The starting design is a 68-residue minibinder that lays its fourth strand alongside a strand of the target, an SDR family oxidoreductase from the Terrabacteria group, and rests its first helix against a target helix.

Target: MDIRVNSVAPGAIDTPMLRGALEQFGFTEEEYAPQLSLLNRFGKASEIAQASLWLASDASSYVTGTTIHVDAGYTSR

Starting design: GRTYFLKIVRDRDKDTAKVYIFDSEKGEPLAERTIPLDDVDELANFILEADPSSPLSGFRVIVEEEDQ

Predicted complex (target, then binder):
């Protein structure tokens, strides 16, 4: 049995916590997301889940011991 | 932030996986669910449910295959 272990490092994700903070301070995603994302939008939890499923699939069979940054380029700027 | 572990145990004979969330490398899982391998939304909901206040500061993904 082979075990593969990787990390997923999300960026700014559209969650109830983030939406609540934006509403509290009066910011829109259009105003705030460009500071955190090269794609100028927040990510979705499903986009993080997709990376996790890819890591679980045979399509990533040679991938282990690494970090997948799902953050719209935030950490690679 | 806390580091969470998402453990995915695949069954080669099925189109589902057993998915676990842990808040440490040792101990009992915080949550578990059987999820279809292609159901992105169900996995997303499972991840969000584990820690809605800070679910995505980072987590390790452990992939194992179930021995038969």
């Amino acid at each position: 049995m082979d075990i593969r272990v990787n990390s997923v490092a999300p960026g700014a994700i559209d969650t109830p916590m983030l939406r609540g903070a934006l509403e509290q301070f009066g910011f829109t995603e259009e105003e705030y997301a460009p500071q955190l994302s090269l794609l100028n939008r927040f990510g979705k939890a499903s986009e993080i889940a997709q990376a996790s499923l890819w890591l679980a699939s045979d399509a990533s069979s040679y991938v282990t011991g690494t970090t997948i940054h799902v953050d719209a380029g935030y950490t690679s700027r | 932030g806390r580091t969470y572990f998402l453990k995915i145990v695949r069954d080669r004979d099925k189109d589902t996986a057993k998915v676990y969330i842990f808040d440490s490398e040792k101990g009992e899982p915080l949550a578990e669910r059987t999820i279809p391998l292609d159901d992105v939304d169900e996995l997303a909901n499972f991840i969000l449910e584990a820690d809605p206040s800070s679910p995505l500061s980072g987590f390790r993904v452990i992939v194992e295959e179930e021995d038969q």

Binder F59, V61 and V63 form backbone hydrogen bonds with target V8, N6 and R4, while binder V40, L43 and A44 cover the target helix between A45 and L53. All structures and binding effects here come from computation, not experiment. Edited positions always belong to the binder, and each round is compared with the incumbent, the best design so far.

Q: Round 1 changes D to N at position 39, A to E at position 44 and E to R at position 65. Beforehand, D39 grazes target L53, A44 sits against target A45 and S46, and E65 lies near the like-charged target D58. What happens?

A: Predicted affinity falls sharply, and the starting design stays. The variant cannot be placed reliably, so there are no contacts to interpret. One possibility is that glutamate is too large and polar for alanine's place between the helices.

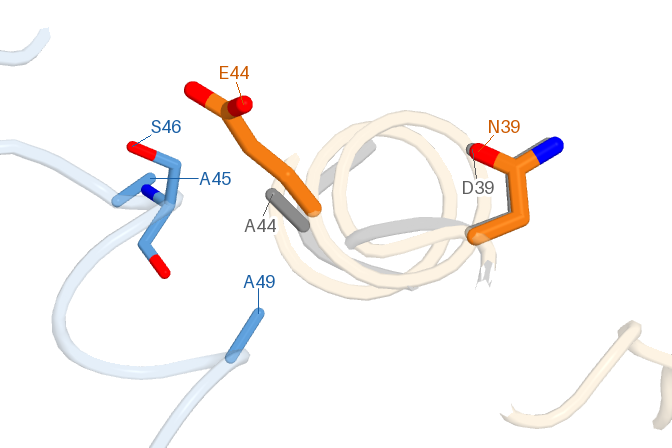
Edits at positions 44 (A to E) and 39 (D to N), with old side chains gray, new ones orange and target A45, S46 and A49 blue. In every panel, a dashed line is a polar contact in that particular model; only those that persist from model to model count as bonds in the text.

Q: Round 2 changes G to R at position 58 and E to R at position 64. G58 only brushes target V8 and P10, while E64 rests on target M1 and I3. How does it rank?

A: It ranks better and becomes the incumbent. R58 reaches target A9, R64 skims target D2 and I3, and binder V61 and V63 add packing, though some contacts elsewhere go. A better-seated strand may be responsible, but neither edit is tested alone.

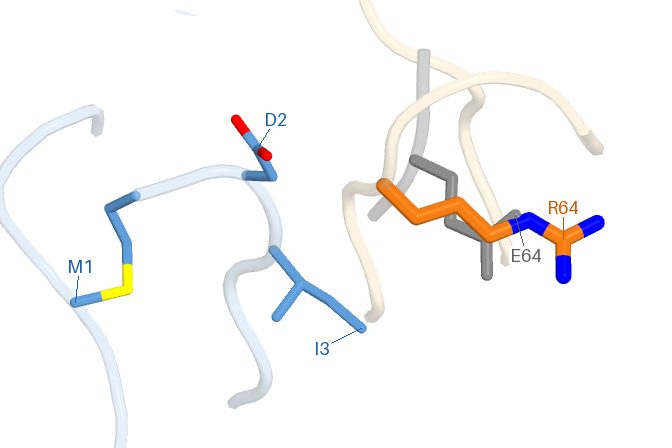
E to R at position 64, beside target M1, D2 and I3.

Q: Round 3 changes L to F at position 56 and R to I at position 60. The loop residue L56 now has no lasting target contact, and R60 leans on target V5. What is the effect?

A: The pair is predicted to boost binding and is carried forward. F56 also lacks a steady partner, and I60 only grazes target V5, N6 and S7, so the contacts leave the gain unexplained.

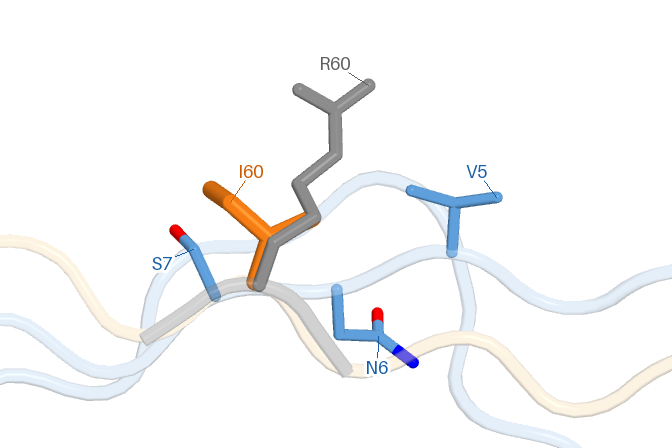
R to I at position 60, beside target V5, N6 and S7.

Q: Round 4 changes D to K at position 51, I to K at position 60 and V to A at position 61. D51 hydrogen-bonds to target T15 and the M17 backbone, I60 skims the target strand, and V61 pairs with target N6 while touching S52, L55 and A56. What follows?

A: A large predicted loss follows, and the incumbent stays. The binder shifts, and none of the new residues keeps a steady contact. Losing both a loop anchor and part of the strand pairing is a plausible cause.

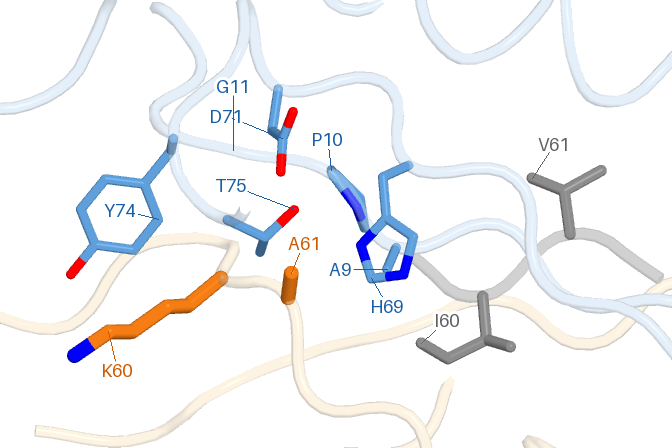
Positions 61 (V to A) and 60 (I to K), with the old binder overlaid on the new pose near target A9, P10 and Y74.

Q: Round 5 changes L to I at position 43 and A to S at position 44. In the binder helix, L43 touches target A49 and L53, and A44 touches target A45 and S46. How does the pair fare?

A: It ranks far worse and is dropped. Both positions keep their partners, and S44 adds a hydrogen bond to the target S46 backbone, yet binder F59 loses its packing against target V8 and I48. Small changes of shape in the helix may disturb the neighbouring strand.

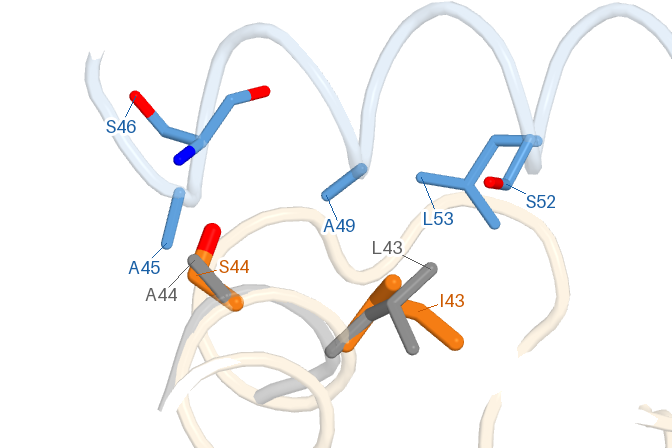
Positions 44 (A to S) and 43 (L to I), facing target A45, S46, A49 and L53.

Q: Round 6 changes R to V at position 2 and D to N at position 51. R2 brushes target M17, and D51 hydrogen-bonds to target T15 and M17. Where does predicted affinity go?

A: It falls steeply, so the incumbent holds. Neither new residue stays in contact with the target. Since asparagine, like lysine earlier, loses the hydrogen bonds at position 51, this version of the loop may depend on aspartate's charged acceptor group.

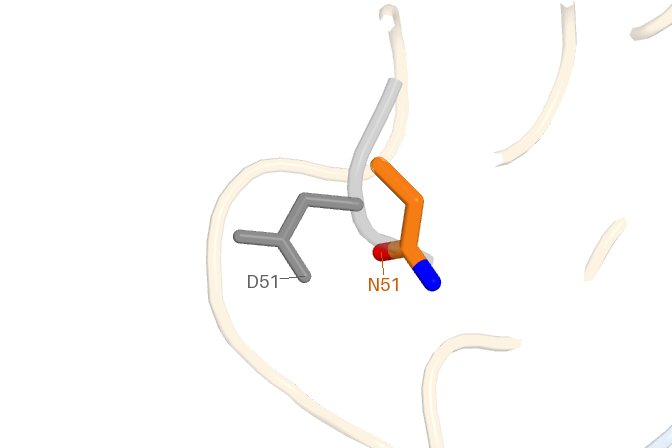
D to N at position 51, with the old binder overlaid on the new pose and no target residue near enough to draw.

Q: Round 7 changes L to Y at position 43, I to Y at position 47 and S to A at position 53. L43 meets target A49 and L53, I47 meets target A45, I48 and A49, and S53 meets target T15. What results?

A: The set is predicted to diminish binding and is not kept. Y43 retains only target L53, Y47 trades target A49 for P10, and A53 moves to target M17. Binder F59 again loses packing, suggesting that bulky rings fit this helix face poorly.

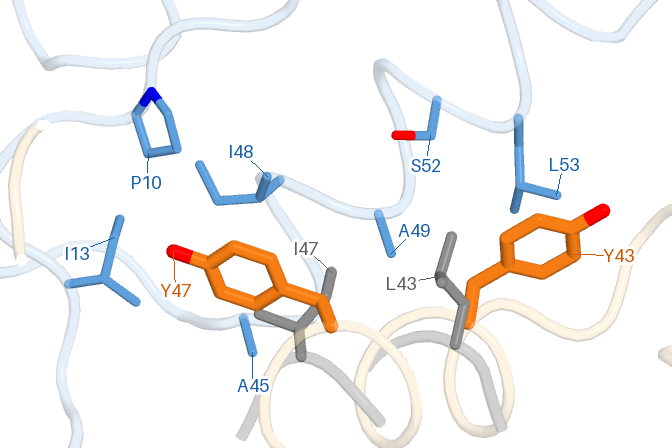
Positions 47 (I to Y) and 43 (L to Y), with target P10, A45, I48, A49 and L53.

Q: Round 8 changes S to L at position 54, P to S at position 55 and S to N at position 57. S54 and P55 have no steady partners, and S57 skims target V8, A9 and P10. How does this loop compare?

A: It brings a large predicted gain and makes a new incumbent. L54 nestles against target I13, A45 and I48, while S55 touches target A12 and hydrogen-bonds to the I13 backbone. N57 remains peripheral, and binder F56 gains a backbone hydrogen bond with target P10. Leucine probably covers a hydrophobic patch, and removing proline may let the loop follow the target backbone.

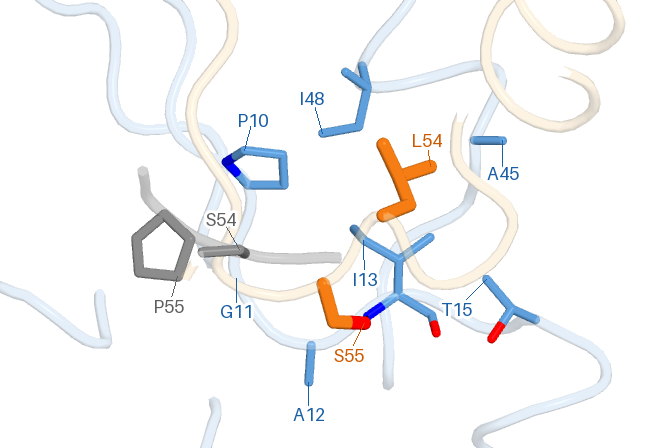
Positions 54 (S to L) and 55 (P to S), with the old binder overlaid on the new pose near target A12, I13, A45 and I48.

Q: Round 9 changes V to S at position 40, L to M at position 54 and V to S at position 61. V40 contacts target S46, Q50 and L53, L54 covers its hydrophobic patch, and V61 meets target N6 and L55. What happens?

A: The edits are predicted to be neutral, and the incumbent stays. M54 covers the same patch, S40 loses target L53 but hydrogen-bonds to Q50, and S61 keeps the backbone bond to target N6. That bond may matter more than valine's packing.

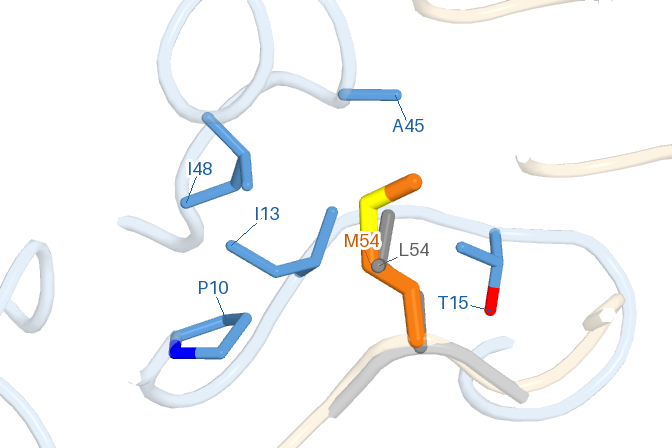
L to M at position 54, among target I13, A45 and I48.

Q: Round 10 changes I to Y at position 62 and V to W at position 63. I62 lies on target V5, and V63 pairs with target R4 and touches A56. How do the aromatics rank?

A: They rank far worse and are discarded. Y62 keeps target V5, and W63 adds contacts with target R4 and A56, but binder R10 loses its salt bridge to target D58. Crowding at the strand's end may outweigh the added contacts.

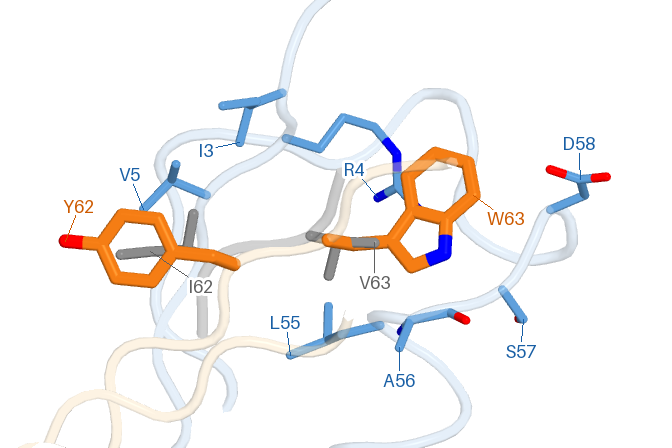
Positions 63 (V to W) and 62 (I to Y), near target R4, V5 and A56.

Q: Round 11 changes L to K at position 43 and E to N at position 65. L43 rests on target A49 and L53, and E65 sits near the acidic target D58. What is the prediction?

A: The pair is predicted to be strongly deleterious, leaving the incumbent in place. N65 has no steady contact, and K43 keeps leucine's partners. Placing a charge against that nonpolar surface probably costs more than easing the repulsion returns.

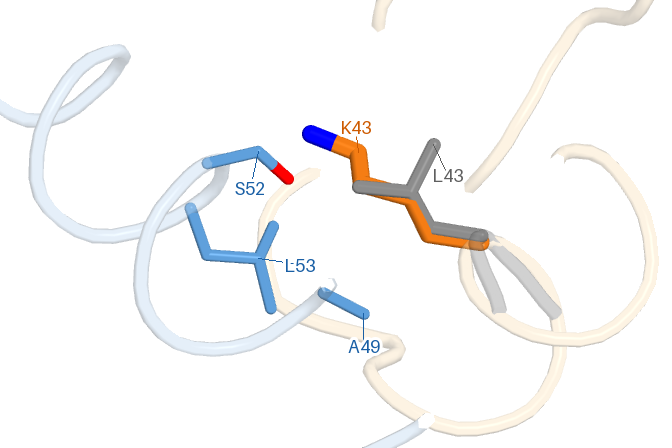
L to K at position 43, facing target A49, S52 and L53.

Q: Round 12 changes F to H at position 56 and V to T at position 63. F56 makes backbone bonds with target P10 and G11 and lies against G11, A12 and Y74, while V63 meets target R4 and A56. What follows?

A: Predicted affinity drops sharply, and neither edit is kept. The backbone bonds survive, but H56 loses target A12, and binder R10 loses its bonds to target A56 and D58. Both sites may prefer nonpolar side chains to polar ones of similar shape.

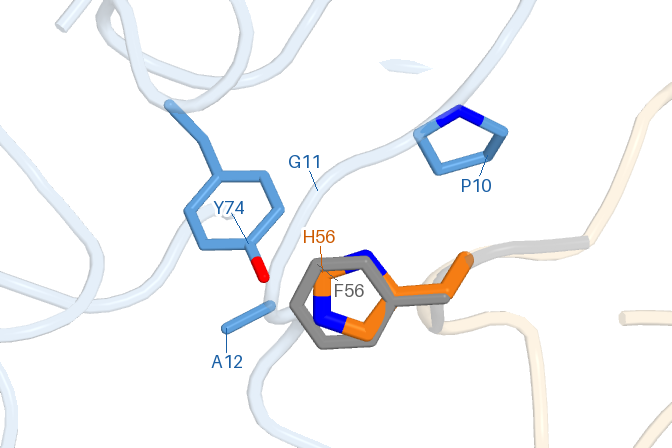
F to H at position 56, beside target P10, G11, A12 and Y74.

Q: Round 13 changes R to S at position 10 and V to E at position 61. R10 bonds to target D58 and the A56 backbone, close to the like-charged R4, while V61 meets target N6 and L55. How does it fare?

A: The predicted loss is large, and the incumbent stands. The binder adopts a different pose, with S10 hydrogen-bonding to target R4 and E61 merely grazing target Y74. Because serine at position 61 preserves strand pairing in round 9, glutamate's charge or length is a reasonable suspect.

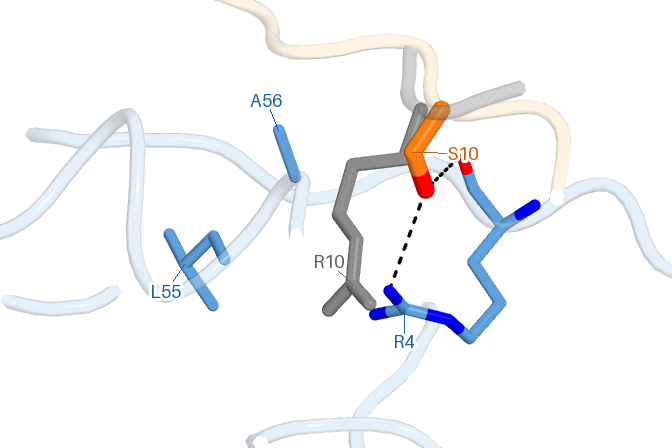
R to S at position 10, with the old binder overlaid on the new pose near target R4, L55 and A56.

Q: Round 14 changes R to E at position 10, V to A at position 40 and S to N at position 53. R10 bonds to target A56 and D58, V40 touches target S46, Q50 and L53, and S53 now touches target M17. What is the effect?

A: Predicted binding is about unchanged, so the incumbent remains. E10 only brushes target S57, A40 keeps target Q50, and N53 keeps target M17. The salt bridge appears dispensable, perhaps because nearby charge repulsions vanish with it and the strand gains packing.

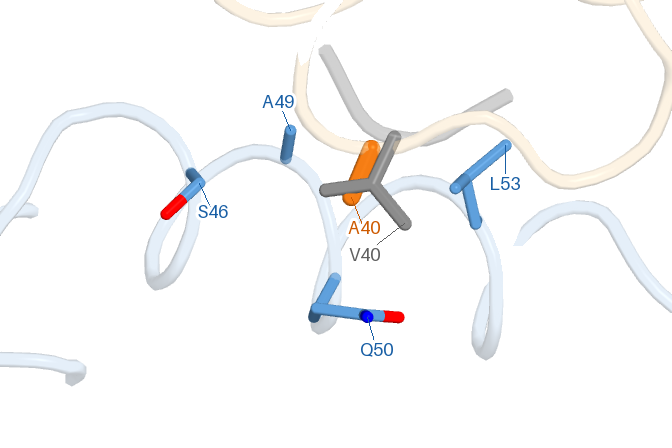
V to A at position 40, facing target S46, Q50 and L53.

Q: Round 15 changes F to P at position 56, F to D at position 59 and I to W at position 62. F56 pairs with target P10 and G11, F59 pairs with target V8 and touches P10, and I62 lies on target V5. How does it rank?

A: It ranks far worse and is set aside. P56 loses the backbone bonds, D59 has no steady contact, and W62 moves to target N6 and S7. Proline's lack of an amide hydrogen and aspartate's charge at a nonpolar site probably both undermine the pairing.

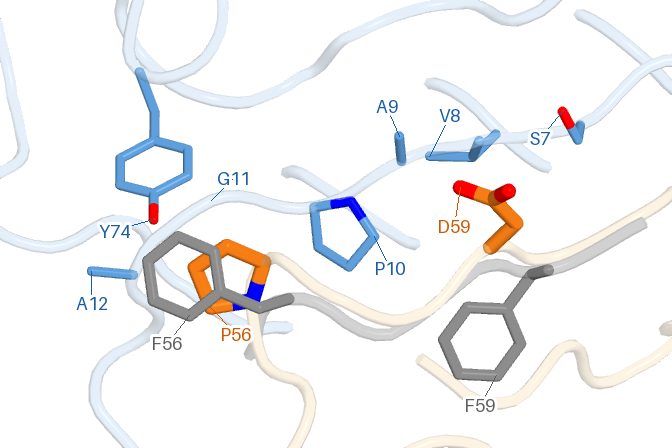
Positions 56 (F to P) and 59 (F to D), near target V8, P10, G11 and Y74.

Q: Round 16 changes R to E at position 10, F to V at position 56 and V to I at position 63. R10 bonds to target A56 and D58, F56 lies along target P10 to A12 and Y74, and V63 meets target R4 and A56. What results?

A: The set is predicted to diminish binding greatly and is dropped. I63 adds packing, but E10 only grazes target A56, V56 only grazes target P10, and binder L54 and S55 lose contacts. Since E10 is tolerated in round 14, a loop loosened by losing its ring is the likelier cause.

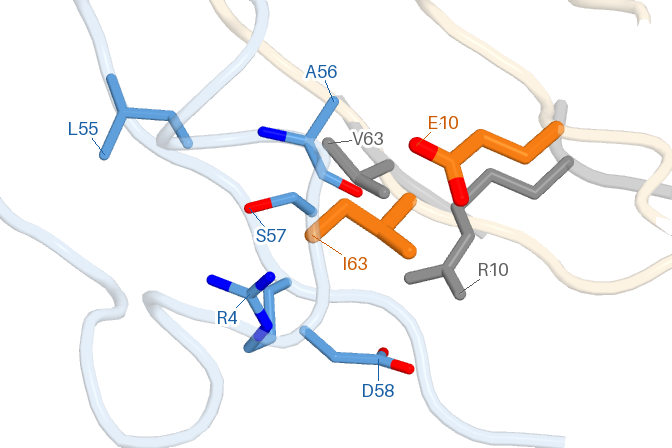
Positions 63 (V to I) and 10 (R to E), near target R4, L55, A56 and D58.

The best design overall carries the edits of rounds 2, 3 and 8. It ranks far better than the start, and its interface is predicted with confidence.

Final design: GRTYFLKIVRDRDKDTAKVYIFDSEKGEPLAERTIPLDDVDELANFILEADPSLSFNRFIVIVREEDQ

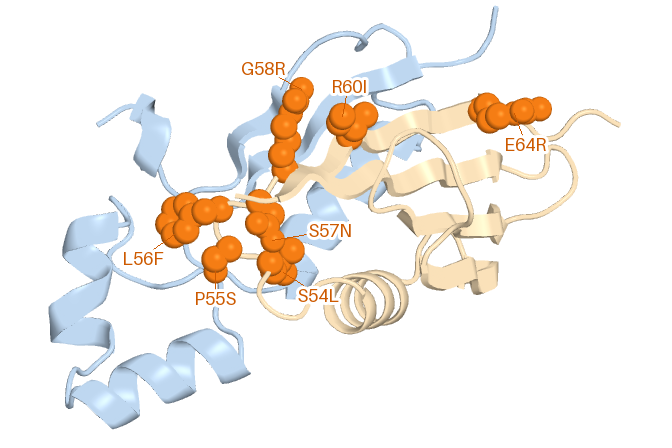
The final complex, with the target pale blue, the binder pale orange and side chains that differ from the start as orange spheres.

The predictions favor a binder that pairs its backbone with target V8, N6 and R4 through positions 59, 61 and 63, then follows the target loop from P10 to I13. They favor leucine or methionine at 54, a hydrogen-bonding serine at 55, phenylalanine at 56 and 59, and valine at 63. Against the target helix, they favor leucine at 43 and alanine at 44, while positions 10 and 40 appear more forgiving.

Because the edits come in groups, these preferences are inferences. They argue against charge at binder positions 43, 44, 59 and 61, against bulky rings at 43, 47, 62 and 63, and against removing aspartate at 51 while it anchors the loop.